# Minibinder design review: a Sedimenticola DUF192 protein

The target is a DUF192 domain-containing protein from Sedimenticola, possibly represented here by a single domain.

Target sequence: MLALLLVNLLAGCREVDRITVQVNGVDAQVEVAATPDSRQLGLMYRQQLGDDEGLLMIFAEPKEVSLWMLNTPLPLDVGFFDQQGVLRSVLPMQPDGGERLYHSPPGTLYALEMKQGWFERNALQPGASLRLPYAITGE

Its site combines a short helix with surrounding loops. The starting binder has 67 residues and three helices.

Starting sequence: DDEDEAEIERTAEIAARHVKEMDRQDQREMVSGLAHVIRVAIRDGRPEKEILQLIRIYTLLLALLAQ

Structure prediction before any mutation:
Amino acid sequence: MLALLLVNLLAGCREVDRITVQVNGVDAQVEVAATPDSRQLGLMYRQQLGDDEGLLMIFAEPKEVSLWMLNTPLPLDVGFFDQQGVLRSVLPMQPDGGERLYHSPPGTLYALEMKQGWFERNALQPGASLRLPYAITGE
Amino acid sequence: DDEDEAEIERTAEIAARHVKEMDRQDQREMVSGLAHVIRVAIRDGRPEKEILQLIRIYTLLLALLAQ
Repeated sequence: MLALLLVNLLAGCREVDRITVQVNGVDAQVEVAATPDSRQLGLMYRQQLGDDEGLLMIFAEPKEVSLWMLNTPLPLDVGFFDQQGVLRSVLPMQPDGGERLYHSPPGTLYALEMKQGWFERNALQPGASLRLPYAITGE
Repeated sequence: DDEDEAEIERTAEIAARHVKEMDRQDQREMVSGLAHVIRVAIRDGRPEKEILQLIRIYTLLLALLAQ
């Protein structure tokens, strides 16, 4: 009985897996969302995020992407990158219960969601280059 | 309560409006994704209101795809 309670408590304290990516040499520690299910979940329910932590969405093919902030209480900025990893657009996204859609340019293969202010603080503008530590393919 | 039910319906109507503007493939991927989000919300013990909102959006999307 006590052991079952301890196992349940320990299982609830699981660390989230992240990789380090770079945008013009600036590090970000990101969870990877490379499947439709993981992209749809996104950062829903997340109450805290470190200043350089985020989520990298990877799509199966370049496309025009639409995002929303349903059940996403953290204010975020999103950077949309093309197939060559070039930043094309940055949008602020607000917790609005999913009321607004946020649209990428055509040809988007990556969407990097960071805590709001991250791109501006690091002087990252369209033309910045995304680098992954290894090849990751979206599904 | 009555305020929670109204909020659930309002959120679902907004979401349904967004989904109607998507192409069929994006709608199908959203159905799978919402089912996954619901399973995670239940597993993690999210508030009933959040789960009901997701289910309402999911059922509206399924109805849309049936057309």

Binder helix 2 lies against target Asp37, Gln40, Leu41 and Met44, while helix 1 meets the target loops bearing Trp68, Glu99 and Leu101. All structures and binding effects here are computed, not measured. Each candidate makes replacements in the reference, the best binder so far.

## 1. His36Phe, Asp44Glu, Leu54Asp

For His36Phe, Asp44Glu and Leu54Asp, the predicted binding verdict is favorable, and this candidate becomes the reference. Binder Phe36 keeps histidine's contact with target Asp37 and adds Leu41, a suitable nonpolar partner. The longer Glu44 reaches target Arg14, and Asp54 hydrogen-bonds to target Tyr45, which leucine only grazes. Any of the three could contribute.

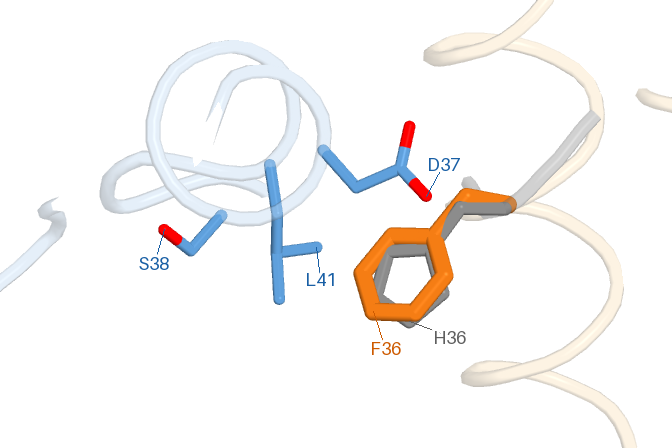
His36Phe is shown with the old side chain in gray, the new one in orange, and target Asp37, Ser38 and Leu41 in blue. Throughout, dashed lines are the polar contacts of just the one model drawn; some don't hold up in repeat predictions, and the text doesn't count them.

## 2. Arg10Ala, Ser32Val

Against this target, Arg10Ala with Ser32Val is predicted to be strongly unfavorable. Alanine removes binder Arg10's salt bridge to target Glu99, and binder Arg17 loses its bridge there too. Binder position 32 only brushes target Asp37 either way, so lost charge pairing is the likelier cause.

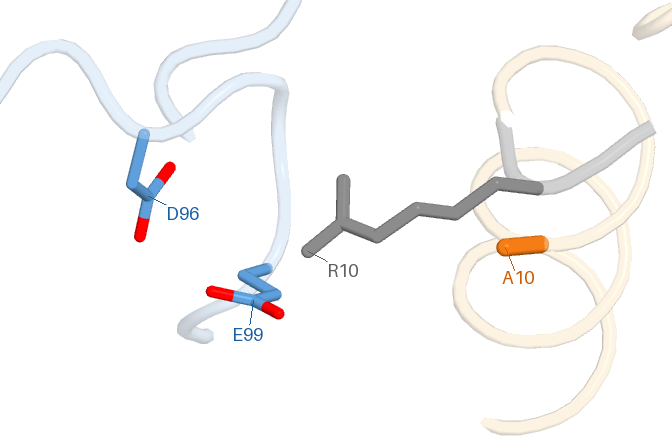
Arg10Ala is shown with target Asp96 and Glu99.

## 3. Arg10Gln, Asp26Asn, Val37Leu

With Arg10Gln, Asp26Asn and Val37Leu, binding is expected to be far looser than for the reference. Binder Gln10 gives up target Glu99, while Asn26 trades a salt bridge with target Lys63 for hydrogen bonds to that residue and the target's Glu64 backbone. Binder Leu37 loses target Tyr45. New contacts, including a bridge from binder Glu29 to target Lys63, apparently fail to compensate.

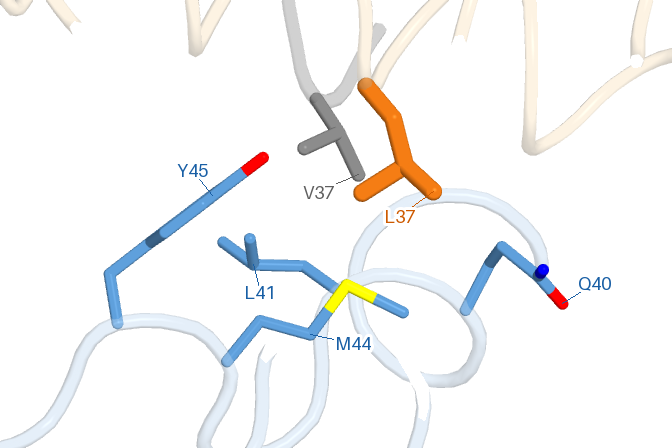
Val37Leu is shown with target Gln40, Leu41, Met44 and Tyr45.

## 4. Arg10Ala, Arg46Leu

Introducing Arg10Ala and Arg46Leu sharply lowers predicted binding. In the binder loop, Leu46 still rests against target Tyr45, but both salt bridges to target Glu99 disappear again. Three poor candidates now share the loss of binder Arg10, suggesting that its charge matters, although none changes it alone.

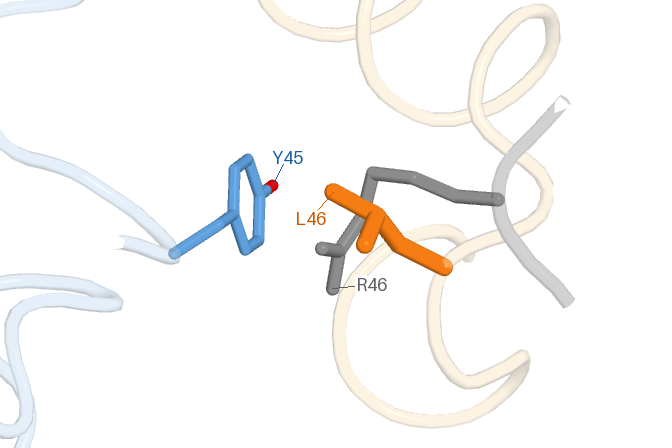
Arg46Leu is shown with target Tyr45.

## 5. Leu34His, Arg46Phe

For Leu34His with Arg46Phe, the computed verdict is strongly unfavorable. On binder helix 2, Leu34 sits against target Gln40 and Trp68, whereas histidine only skims target Gln40 and Leu70. Binder Phe46 retains target Tyr45, so the more plausible problem is a polar ring displacing useful hydrophobic packing.

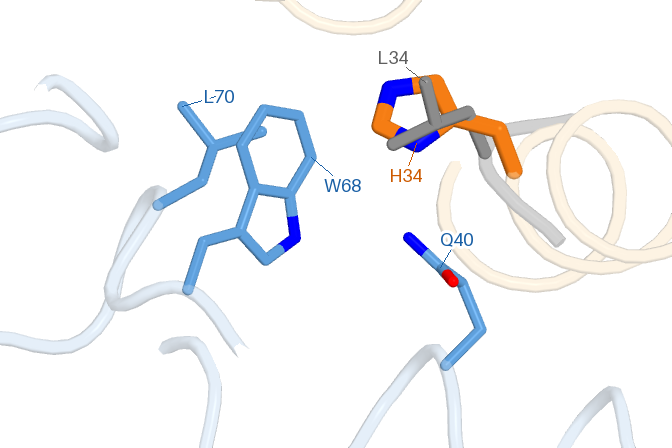
Leu34His is shown with target Gln40, Trp68 and Leu70.

## 6. Ile38Val, Glu50Gln

Ile38Val with Glu50Gln is modelled as favorable for binding, and both carry forward. Binder position 38 has no lasting target contact before or after. On helix 3, Gln50 now meets target Tyr45, binder Gln53 and Asp54 hydrogen-bond to target Asn71, and binder Ile57 reaches target Leu70. Removing a negative charge near binder Asp54 may help this helix settle, though Val38 could also act through internal packing.

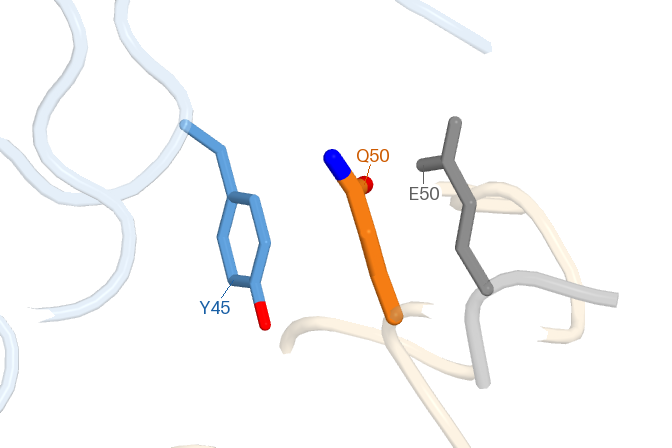
Glu50Gln is shown with target Tyr45.

## 7. Gly33Thr, Val37Ile

The candidate with Gly33Thr and Val37Ile is predicted to bind more loosely than the reference. Binder Thr33 contacts target Pro36, Asp37 and Gln40, hydrogen-bonding to the last, and Ile37 keeps valine's partners. However, binder Asp26 loses its salt bridge to target Lys63. Extra bulk may shift helix 2, so a local gain could carry a cost elsewhere.

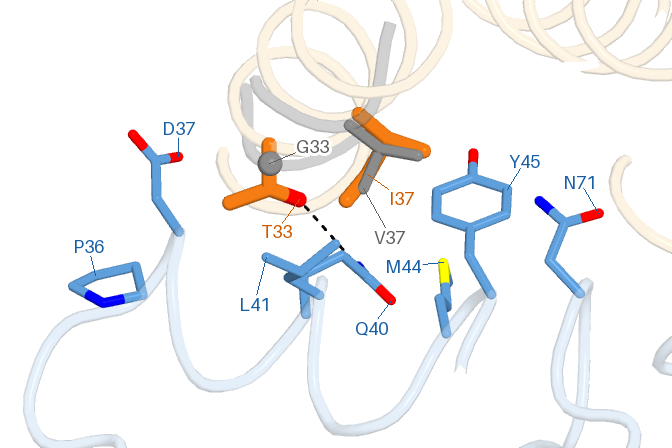
Val37Ile and Gly33Thr are shown with target Pro36, Asp37, Gln40, Leu41, Met44, Tyr45 and Asn71.

## 8. Glu29Ile, Gly33Lys

Introducing Glu29Ile and Gly33Lys greatly lowers expected binding. In the reference, Glu29 touches target Pro36, and Gly33 lies close to target Asp37 and Gln40. The candidate cannot be placed reliably on the target, so its contacts are unknown. Lysine may be too large for the space glycine occupies.

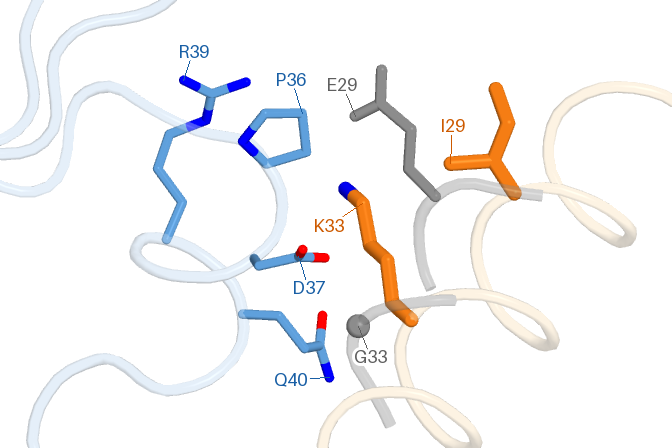
Glu29Ile and Gly33Lys are shown with target Pro36, Asp37, Arg39 and Gln40.

## 9. His18Met, Val37Arg, Gln50Leu

For His18Met, Val37Arg and Gln50Leu, the predicted verdict is strongly unfavorable. Again, no trustworthy bound arrangement emerges. The replacements remove binder His18's hydrogen bonds to the target backbone, alter a partner of target Tyr45, and put a long, charged side chain where valine meets target Leu41 and Met44. Each is a plausible liability.

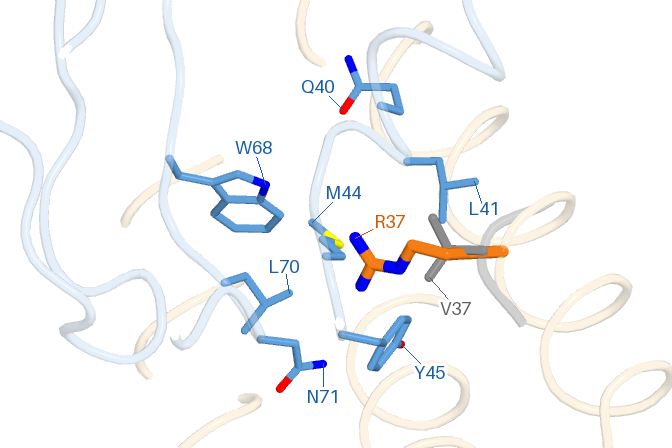
Val37Arg is shown with target Gln40, Leu41, Met44, Tyr45, Trp68, Leu70 and Asn71.

## 10. Arg17His, Val40Ile

Against this target, Arg17His with Val40Ile is computed to be very unfavorable. Histidine, shorter and mostly neutral, loses binder Arg17's salt bridge to target Glu99. Binder Ile40 keeps valine's contact with target Leu41, while binder Gln53 loses its bond to target Asn71. The result fits a need for positive charge opposite Glu99, without isolating it.

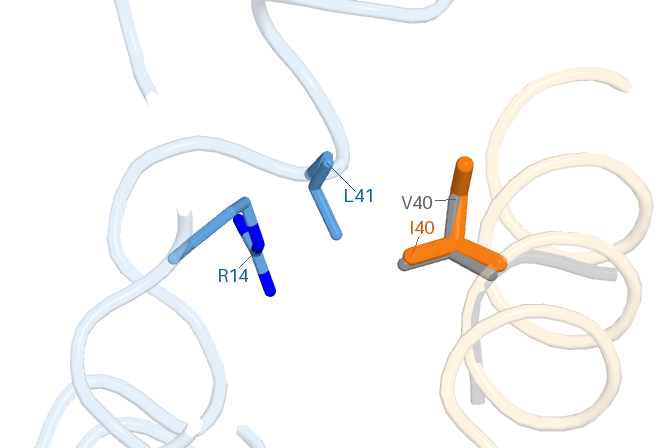
Val40Ile is shown with target Arg14 and Leu41.

## 11. Ser32Glu, Arg39Phe

With Ser32Glu and Arg39Phe, modelled binding is looser than for the reference. Both original helix 2 residues lightly touch target Asp37; glutamate still does, and phenylalanine has no stable partner. Adding negative charge and removing positive charge near an aspartate may be costly. The binder also loses contacts from Phe36, Glu44 and Gln53 to target Leu41, Arg14 and Asn71, respectively.

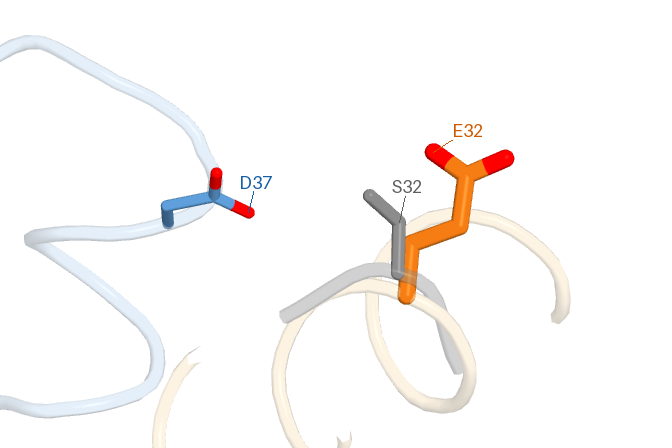
Ser32Glu is shown with target Asp37.

## 12. Val19Phe, Met22Phe

Introducing Val19Phe and Met22Phe raises predicted binding, and both enter the reference. In the loop after binder helix 1, Phe22 lies against target Ser66 and Leu101, where methionine makes no persistent contact. Its ring plausibly extends the packing beside binder His18. Binder position 19 remains without a target partner, but an indirect contribution is possible.

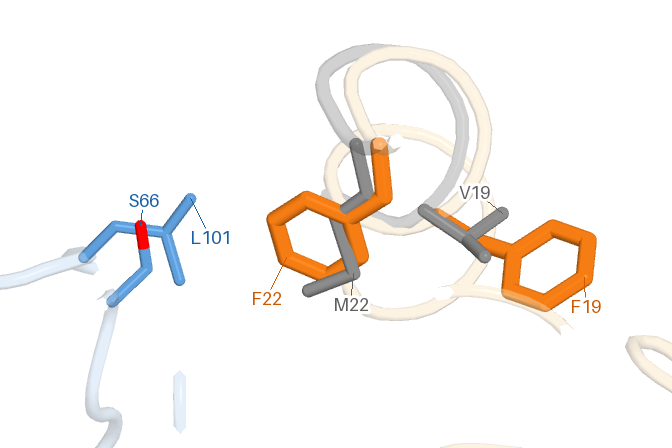
Met22Phe and Val19Phe are shown with target Ser66 and Leu101.

## 13. Arg39Val, Arg43Gly, Ile57Phe

For Arg39Val, Arg43Gly and Ile57Phe, the modelled verdict is strongly unfavorable. Neither binder arginine has a firm target contact, and Phe57 retains target Leu70. Binder Gln53 loses its bond to target Asn71, but the contacts hardly explain so large a drop. Glycine and valine, both weaker helix formers than arginine, may destabilize helix 2.

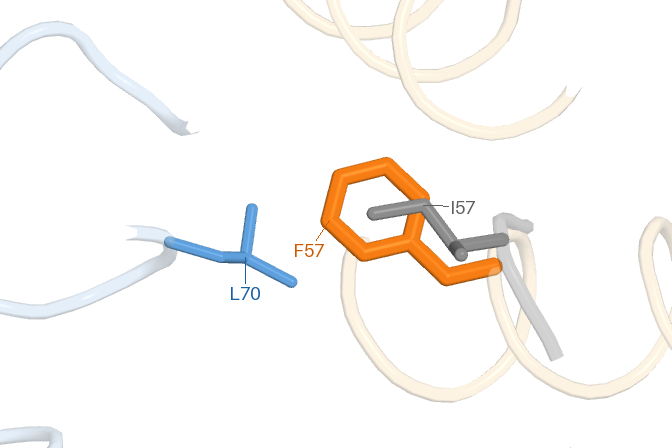
Ile57Phe is shown with target Leu70.

## 14. His18Met, Val37Ala, Arg46Leu

The combination of His18Met, Val37Ala and Arg46Leu is unfavorable for predicted binding. Binder Met18 preserves packing with target Trp68 and Leu101 but loses the hydrogen bonds to the backbone of target Gly98 and Glu99. Binder Ala37 and Leu46 both retain target Tyr45, yet alanine no longer reaches target Gln40, Leu41 or Met44. Either loss could account for the decline.

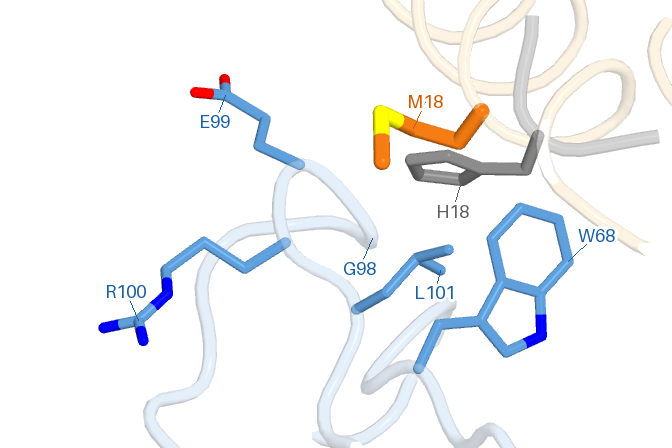
His18Met is shown with target Trp68, Gly98, Glu99, Arg100 and Leu101.

## 15. Ala41Pro, Glu44Leu

The candidate with Ala41Pro and Glu44Leu is expected to bind much more loosely than the reference. Binder Pro41 loses alanine's contact with target Tyr45, and Leu44 cannot keep the salt bridge to target Arg14. Proline, which lacks a backbone amide hydrogen, may also distort helix 2.

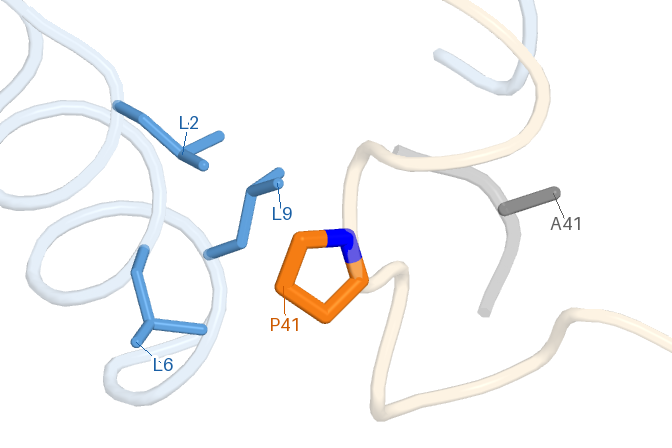
Ala41Pro is shown with target Leu2, Leu6 and Leu9, with the old binder superimposed on the new pose.

## 16. Ile14Ala, Gln53Lys, Asp54Leu

Introducing Ile14Ala, Gln53Lys and Asp54Leu steeply lowers computed binding. Binder Ala14 still touches target Glu99, and Lys53 still bonds to target Asn71. Binder Leu54, however, loses the hydrogen bonds to target Tyr45 and Asn71, and binder Val37 and Ala41 also let go of that tyrosine. Together with candidate 1, this suggests that position 54 needs a hydrogen-bond acceptor.

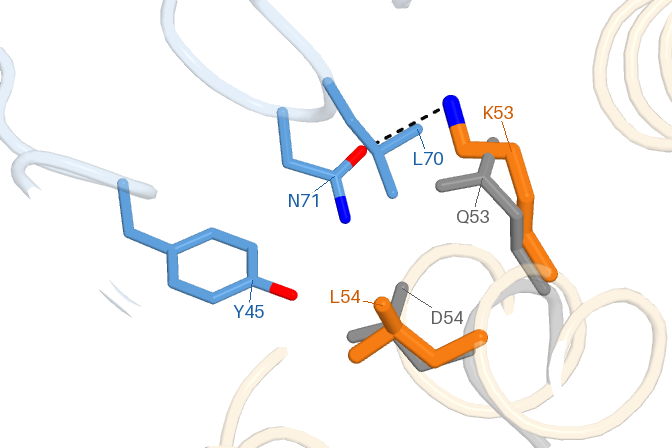
Asp54Leu and Gln53Lys are shown with target Tyr45, Leu70 and Asn71.

## What the predictions favor

Candidate 12 is the best overall, with predicted binding far better than that of the start. It carries Val19Phe, Met22Phe, His36Phe, Ile38Val, Asp44Glu, Glu50Gln and Leu54Asp, and its interface is modelled with confidence.

Final sequence: DDEDEAEIERTAEIAARHFKEFDRQDQREMVSGLAFVVRVAIREGRPEKQILQDIRIYTLLLALLAQ

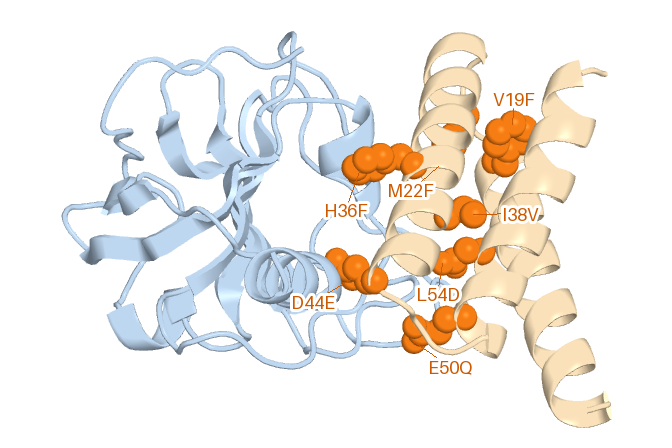
The final complex is shown with the target in pale blue, the binder in pale orange, and side chains that differ from the start as orange spheres.

Because every candidate combines replacements, preferences at individual positions remain inferences. On binder helix 2, the predictions favor a nonpolar face: Phe36, Val37 and Val40 against target Leu41, and Ala41 against target Tyr45. They also favor binder Ala15, His18 and Met30 around target Trp68, with the histidine bonding to target backbone, and aromatic Phe22 beside target Leu101.

Around that packing, they favor complementary charges: binder Arg17, Asp26 and Glu44 opposite target Glu99, Lys63 and Arg14, respectively. Binder Arg10 also appears worth keeping, although its salt bridge is not among the final contacts. On helix 3, they favor polar Gln50, Gln53 and Asp54 facing target Tyr45 and Asn71, with Ile57 on target Leu70.

The predictions argue against removing those charges, making binder position 34 polar or position 54 nonpolar, enlarging Gly33, changing the size or charge of Val37, and introducing proline or further glycine into helix 2.